A glutamate on a helix of the target, metazoan small nuclear ribonucleoprotein polypeptide A', sits ringed by heavy-chain side chains of the starting antibody Fv. Every structure here is modeled, so read each effect on binding as a prediction rather than a measurement.

Target sequence: MVKLSAELIEQAAQYTNPVRDRELDLRGYKIPVLENLGATLDQFDTIDFSDNEIRKLDGFPLLKRLKTVLMNNNRIWERLGESLHTDRFNSKILI

Starting Fv: VH: EVQLVESGGGLVQPKGSLKLSCAASGFTFSDFTMNWVRQAPGKGLEWVARIRSKWFGYATYYADSVKDRFTISRDDSQSMLYLQMNNLKTEDTAMYYCVRQGRIGERVPDPDSPTYWGQGTLVTVSA VL: DIQMTQSTSSLSASLGDRVTISCRASQDIDLLLNWYQQKPDGTVKVLIYYSDKLQSGVPSRFSGSGSGTDYSLTISNLEQEDIATYFCQQLYSSSYTFGGGTKLEIK

Co-folded model of the target and the binder:
């Protein structure tokens, strides 16, 4: 229902977590589609998309810094962890 | 504990210049988007400008009414927000507020959540 | 720019009343809307953020609702301290425009 806009990305909570990673919190917005992730400027090690309505793990630009994507409680029916060792972000998906 | 203290307001003639400052304390200034908002006497609130945090490239945005005359800037090392106002007009007369943009999310620490407003500094542009 | 319209500029009500203040955006703003209270002394604070989320420390008699272009602030059980002007603000576009404000007075 809610668009993942650059303005939502800017206004979401962000912090340095206990392991000194920069984390962006996009939990609980009812986001259906990953988009506009270039607006993060590749400045985050972790993005938490938990508790949304995301169906597909696409829409990632090249994000070299991004190491971890949390996707708990979304609408993804397929496990894509073994297929997500791509050149685009070298990340783990935790569902 | 969050404090935003504006200064630099005063009386200035049309076509003059003035630089406003906002001293921030009680939060990690470099992590926040900052705004200037103004209110002309007896009128409503008008958004003036904003500058994003370092994590979003310090991008700046301006209201059409002030574009090319005003410049928003920040000094994260001193936790200061600025508004350089050039070519001032009588319609720029207003109380100018420093505003910290609040955060959205379940894990936002309580002091980081609210949009926070300073008390304002008065700018009067009069011949 | 996205235009924000508060169609009621002034509202009178009695203590204990429920009042609703409306705000309409010129386009869909995806819940990126805040409500502010400005007291007569000029101080401003946020009441509601993200359309319907109550800011910590704000009384539960304040609530927000709406989606798309139409948003509302509701104050139930009106109290004397609620005399203020209420503004909506969209945070969806690059310019964060405000509504014109609704002044609330007690009869």
């Amino acid at each position: 229902m809610v668009k993942l806009s650059a303005e939502l990305i800017e206004q979401a909570a962000q912090y340095t977590n206990p392991v000194r990673d920069r984390e962006l919190d996009l939990r609980g917005y009812k986001i259906p589609v990953l988009e506009n992730l270039g607006a993060t400027l590749d400045q985050f090690d972790t993005i938490d998309f938990s508790d949304n309505e995301i169906r597909k793990l696409d829409g990632f630009p090249l994000l070299k810094r991004l190491k971890t994507v949390l996707m708990n409680n979304n609408r993804i029916w397929e496990r894509l962890g073994e297929s997500l060792h791509t050149d685009r972000f070298n990340s783990k998906i935790l569902i | 504990e969050v404090q935003l203290v504006e200064s630099g307001g005063g009386l200035v003639q049309p076509k003059g210049s003035l630089k406003l400052s906002c001293a921030a304390s009680g939060f990690t200034f470099s992590d926040f988007t900052m705004n200037w908002v103004r209110q002309a006497p007896g009128k409503g609130l008008e958004w003036v400008a904003r500058i994003r945090s370092k994590w979003f490239g310090y991008a700046t945005y301006y209201a059409d009414s002030v574009k090319d005359r005003f410049t928003i800037s920040r000094d994260d090392s001193q936790s200061m927000l600025y508004l350089q106002m050039n070519n001032l007009k009588t319609e720029d007369t207003a109380m100018y507020y420093c505003v910290r943009q609040g955060r959205i999310g379940e894990r936002v620490p309580d002091p980081d959540s609210p949009t926070y407003w300073g008390q304002g500094t008065l700018v009067t542009v009069s011949a | 720019d996205i235009q924000m319209t508060q169609s009621t500029s002034s509202l009178s009500a009695s203590l204990g009343d429920r009042v609703t203040i409306s705000c309409r955006a010129s386009q869909d703003i995806d819940l990126l809307l805040n409500w502010y209270q400005q007291k007569p002394d000029g101080t401003v604070k946020v009441l509601i953020y993200y359309s319907d989320k109550l800011q910590s420390g704000v009384p539960s008699r304040f609530s927000g609702s709406g989606s798309g272009t139409d948003y509302s602030l509701t104050i139930s059980n009106l109290e004397q301290e609620d005399i203020a002007t209420y503004f909506c603000q969209q945070l969806y576009s690059s310019s964060y425009t405000f509504g014109g404000g609704t002044k609330l007075e007690i009869k």

The prefixes H: and L: mark the binder's heavy and light chains, each numbered sequentially; target residues have no prefix. That glutamate, Glu10, and its helical neighbor Glu7 pair with H:Arg50 and H:Arg52, while CDR-H3 runs along Gln11, Ala13 and Tyr29. Each candidate is made from, and compared with, the best design so far, called the reference.

## Candidate 1

What does H:F56W + H:R107K + L:L32I do to the starting design?

Predicted affinity decreases sharply. In the reference, H:Phe56 in CDR-H2 rests against Ile9, Glu10 and Phe44, and H:Arg107 in CDR-H3 engages Tyr15 and Glu23. The mutations look conservative, but the candidate cannot be placed reliably on the target, leaving the cause unresolved.

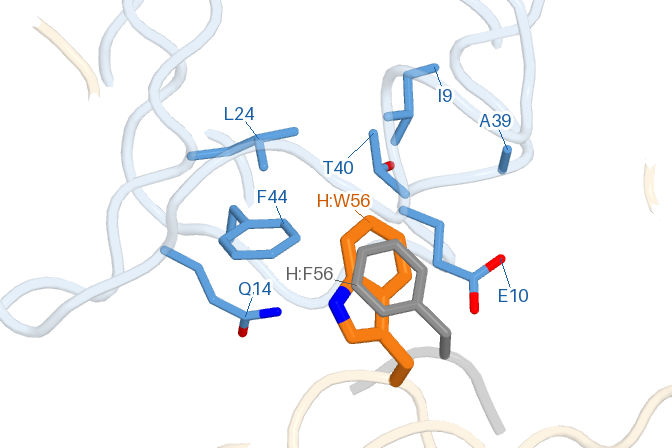
H:F56W, with the old side chain gray, the new one orange, and target residues including Ile9, Glu10 and Phe44 blue. Dashes in these pictures mark polar contacts in a single prediction; some don't hold up in repeat predictions, and the text doesn't count them.

## Candidate 2

How does L:Y96R, in CDR-L3, fare?

It ranks higher and becomes the reference. Tyrosine offers Glu7 a hydrogen bond, whereas arginine forms salt bridges with both Glu7 and Glu10. A long, positive side chain probably suits this acidic face of the helix.

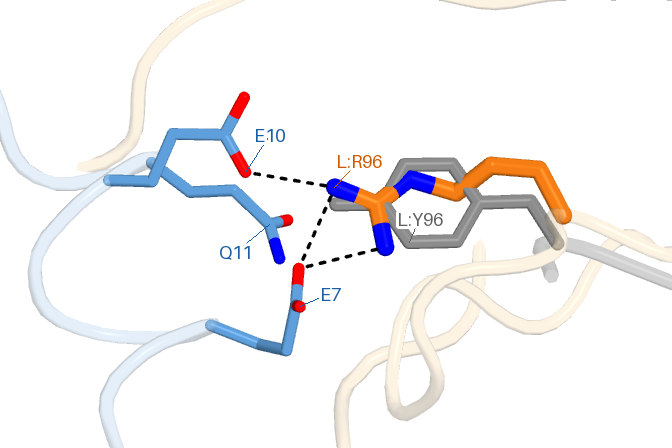
L:Y96R beside Glu7, Glu10 and Gln11.

## Candidate 3

What follows from H:F56N + H:Q101T + H:P109S?

The candidate ranks far lower, with no dependable binding geometry. H:Gln101 and H:Pro109 make little contact in the reference, so losing the H:Phe56 ring from Ile9 and Phe44 is a plausible cause, though not an isolated one.

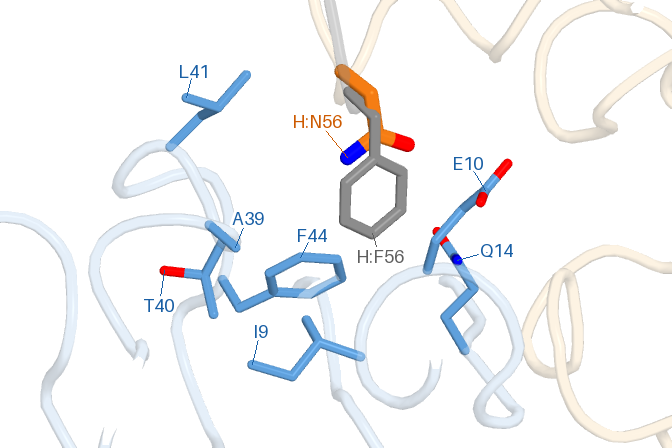
H:F56N, overlaid on the reference pose, near Ile9, Glu10 and Phe44.

## Candidate 4

Does L:L91I, in CDR-L3, make a difference?

Yes, predicted affinity decreases. Both isomers lie against Gln11 and hydrogen-bond to it through their backbone, so the contacts do not explain the drop.

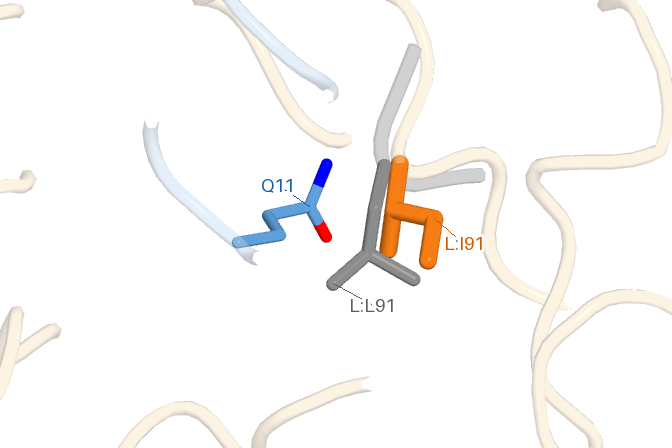
L:L91I next to Gln11.

## Candidate 5

How does the design respond to H:R103W + H:I104W + H:E106D in CDR-H3?

It ranks far lower, and its placement becomes uncertain. In the reference, H:Arg103 hydrogen-bonds to the Gln14 backbone, and the main chain of H:Ile104 bonds to Gln11, Ala13 and Tyr29. Adjacent tryptophans may be too bulky for such a close approach.

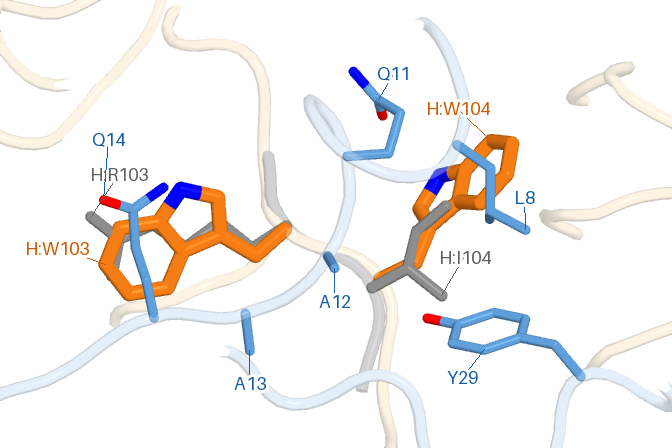
H:R103W + H:I104W among Gln11, Ala13, Gln14 and Tyr29.

## Candidate 6

What is the effect of H:R50S + H:R107N + L:R96E?

Predicted affinity decreases greatly, and no trustworthy complex emerges. H:Arg50 and L:Arg96 both pair with Glu7 and Glu10 in the reference, while H:Arg107 now lies against Arg27. Removing those salt bridges and adding an acid beside the glutamates probably turns attraction into repulsion.

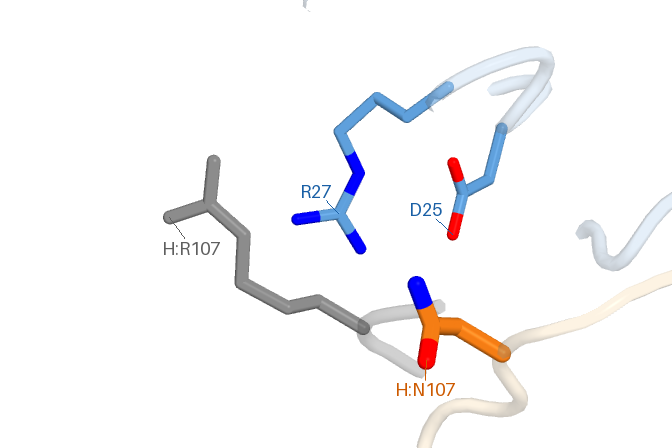
H:R107N, superimposed on the reference pose, with Asp25 and Arg27.

## Candidate 7

Where does H:R50H + H:G102S + H:G105T rank?

It ranks far lower, without a reliable pose. It gives up the arginine facing Glu7 and Glu10, along with glycines that graze Gln11 and Tyr29. Glycine permits tight turns and close approach, so added side chains might distort CDR-H3, but the effects cannot be separated here.

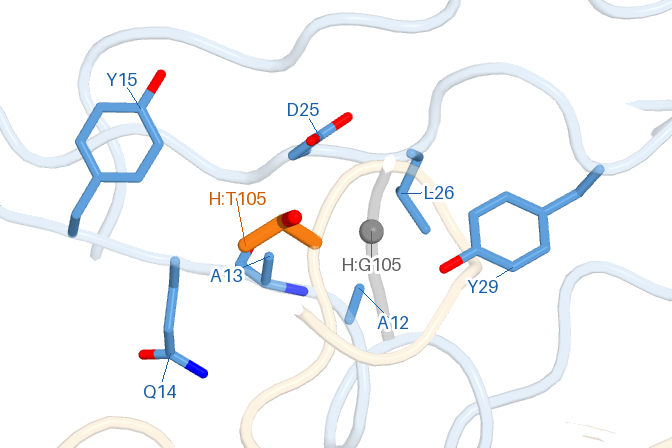
H:G105T, laid over the reference pose, near Ala13, Tyr15 and Tyr29.

## Candidate 8

What happens with H:R103H + H:E106P + L:L32F?

Predicted affinity increases, and all three mutations carry forward. H:His103 settles against Ala12 and Ala13, giving up arginine's bond to Gln14. H:Pro106 meets Gly28 and Tyr29, where glutamate has no stable contact, and L:Phe32 in CDR-L1 covers Leu8, which leucine only brushes. Together, this packing may outweigh contacts lost by H:Ile104 and H:Val108.

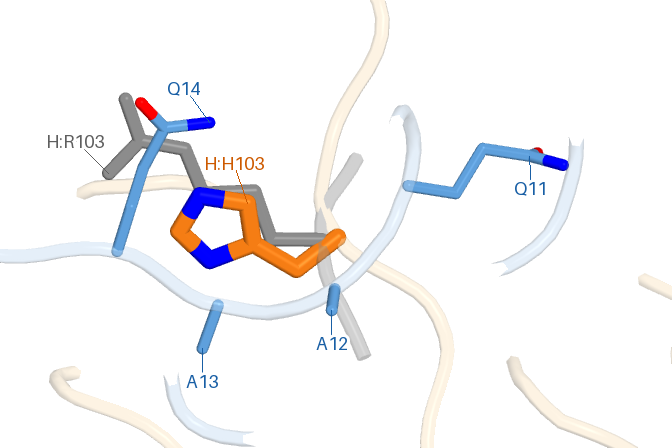
H:R103H alongside Gln11, Ala12, Ala13 and Gln14.

## Candidate 9

How does H:R52I, in CDR-H2, compare?

It ranks lower. Isoleucine still touches Glu10 but cannot form arginine's salt bridge, and the hydrogen bonds from H:Thr33 to Glu10 and H:Ile104 to Gln11 also disappear. New contacts with Gln14 and Phe44 apparently do not repay the looser hold on the helix.

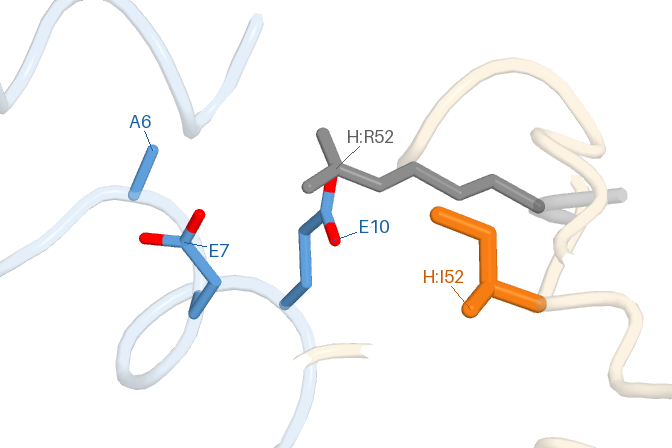
H:R52I facing Ala6, Glu7 and Glu10.

## Candidate 10

What comes of H:R50H + L:D30E + L:L91I?

This candidate ranks higher and is the new reference. L:Glu30, longer than aspartate, reaches the Lys3 backbone with a hydrogen bond, and L:Ile91 keeps its backbone bond to Gln11 while adding packing. H:His50 loses steady contact, and both it and H:Arg52 lack the earlier salt bridges to Glu10, which L:Arg96 still serves. No single mutation can take the credit. Since L:L91I alone ranks lower in candidate 4, its effect may depend on context or be outweighed here.

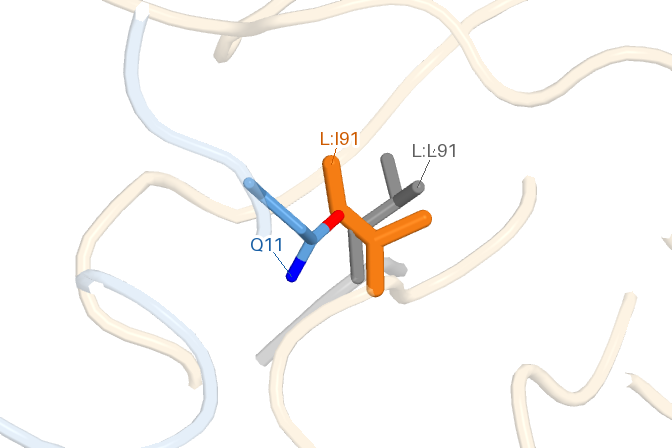
L:L91I beside Gln11.

## Candidate 11

Which way does H:R107D + L:F32P + L:Y50L move the design?

Predicted affinity decreases steeply. H:Asp107 loses arginine's salt bridge to Asp25 and hardly reaches Arg27, despite their opposite charges. L:Pro32 abandons Val2 and Leu8, while L:Leu50 preserves contact with Tyr29. Lost reach at the first two positions may outweigh the extra CDR-H3 packing on Arg27 and Tyr29.

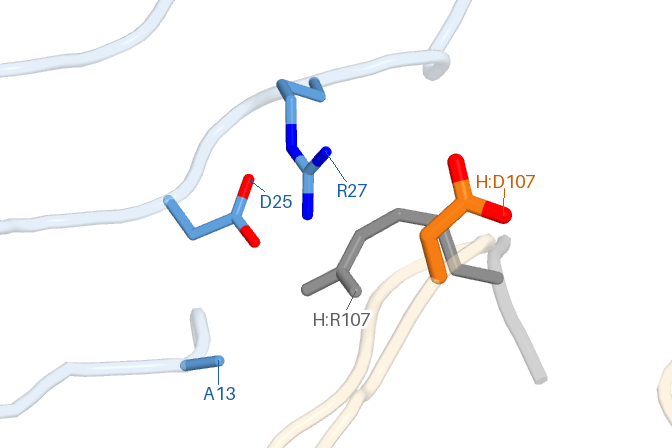
H:R107D near Ala13, Asp25 and Arg27.

## Candidate 12

What does H:S53T + H:G57N + H:P106I do?

Predicted affinity increases, so the set joins the reference. Unlike serine, H:Thr53 hydrogen-bonds to Gln14 and nestles against it, perhaps helped by its extra methyl group. H:Asn57 only skims Leu41, and H:Ile106 keeps proline's partners, Gly28 and Tyr29. Elsewhere, H:Asp31 gains Tyr15, H:Trp55 gains Phe44, and H:Arg52 regains its bridge to Glu10. These gains may jointly offset losses that include the bond from L:Glu30 to Lys3.

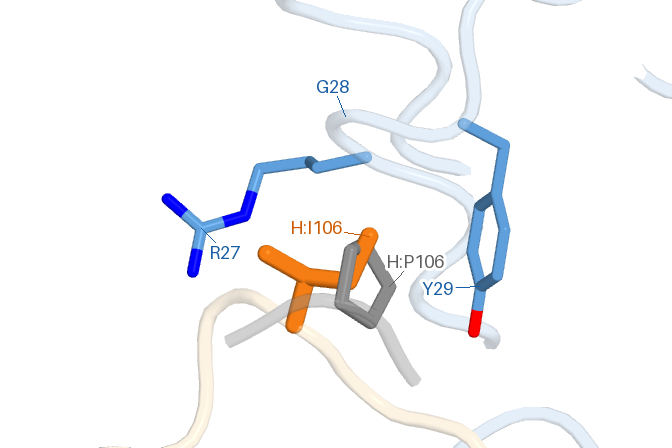
H:P106I with Arg27, Gly28 and Tyr29.

## Candidate 13

How does H:F56Y + H:H103L + H:V108D fare?

It ranks far lower. H:Tyr56 hydrogen-bonds to the Ile9 backbone and touches Leu41, but loses phenylalanine's packing against Ile9, Gln14 and Phe44; H:Thr53 also releases Gln14. H:Leu103 trades Ala12 for Gln11, and H:Asp108 scarcely meets Arg27. New polar contacts seem a poor exchange for the ring's fit, although any of the mutations could contribute.

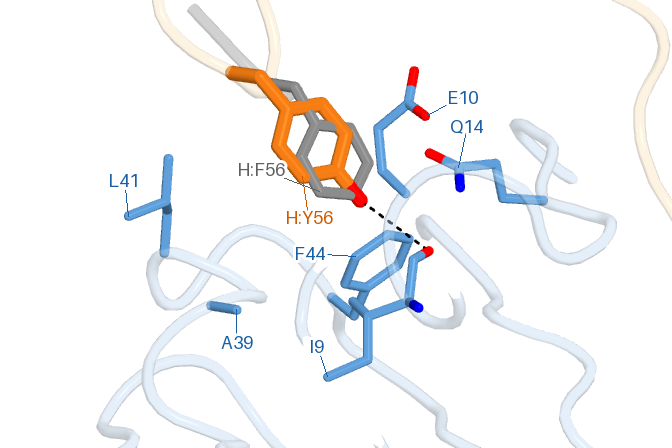
H:F56Y among Ile9, Glu10, Gln14, Leu41 and Phe44.

## Candidate 14

What does H:F56N do on its own?

There is a large decrease in predicted affinity. Asparagine leaves Ile9, Glu10, Gln14 and Phe44 and merely grazes Ala39 and Leu41, while neighboring H:Trp55 loses Phe44. This isolates the position and suggests that a small polar side chain cannot fill the largely nonpolar patch.

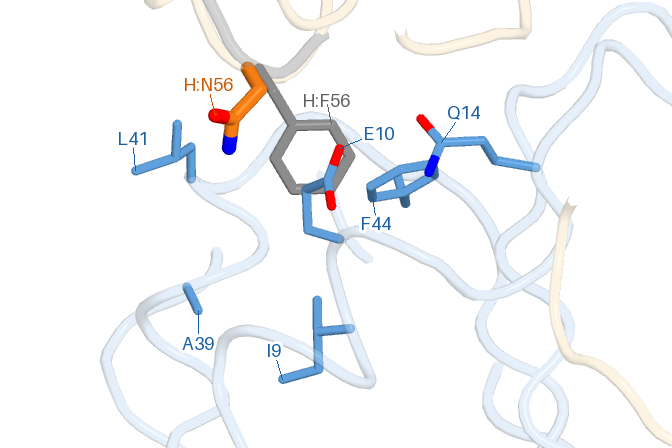
H:F56N near Ile9, Ala39, Leu41 and Phe44.

## Candidate 15

Where does H:W55Y + H:G102N + L:F32T stand?

It ranks far lower, and its position on the target is unclear. In the reference, H:Trp55 spans Arg22, Gln43 and Phe44, and L:Phe32 lies across Glu7, Leu8 and Gln11. Shrinking both may strip away packing, and asparagine in place of H:Gly102 may crowd Gln11.

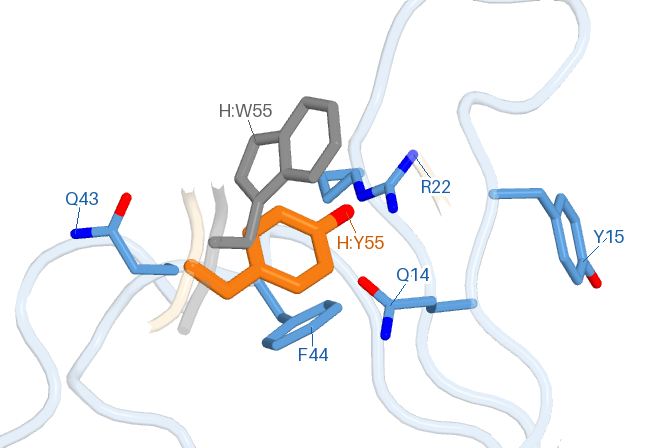
H:W55Y, overlaid on the reference pose, near Arg22, Gln43 and Phe44.

## What the predictions favor

Candidate 12 is the best overall and ranks far higher than the start. It carries H:R50H + H:S53T + H:G57N + H:R103H + H:E106I + L:D30E + L:L32F + L:L91I + L:Y96R.

Final Fv: VH: EVQLVESGGGLVQPKGSLKLSCAASGFTFSDFTMNWVRQAPGKGLEWVAHIRTKWFNYATYYADSVKDRFTISRDDSQSMLYLQMNNLKTEDTAMYYCVRQGHIGIRVPDPDSPTYWGQGTLVTVSA VL: DIQMTQSTSSLSASLGDRVTISCRASQDIELFLNWYQQKPDGTVKVLIYYSDKLQSGVPSRFSGSGSGTDYSLTISNLEQEDIATYFCQQIYSSSRTFGGGTKLEIK

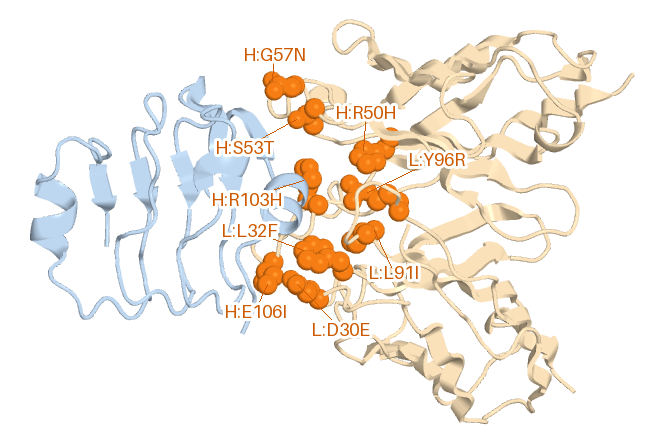
The final complex, with the target pale blue, the binder pale orange, and side chains that differ from the start as orange spheres.

Single mutations give the firmest lessons. The predictions favor positive side chains facing Glu7 and Glu10, supplied by L:Arg96 and H:Arg52, and the nonpolar ring of H:Phe56 against Ile9 and Phe44.

Combined mutations lend more tentative support to a broad aromatic at H:55, phenylalanine at L:32 over Leu8, threonine at H:53 beside Gln14, and a nonpolar residue at H:106 against Gly28 and Tyr29. The best model also holds Gln11 through the backbones of H:Ile104 and L:Ile91, and pairs H:Asp31 with Arg22 and H:Arg107 with Asp25. It manages without arginine at H:50.

The predictions disfavor replacing H:Phe56 or H:Arg52. They also disfavor combinations that put an acid opposite the glutamates, shrink the contacting aromatics, or add bulk to CDR-H3 from H:Gly102 through H:Gly105.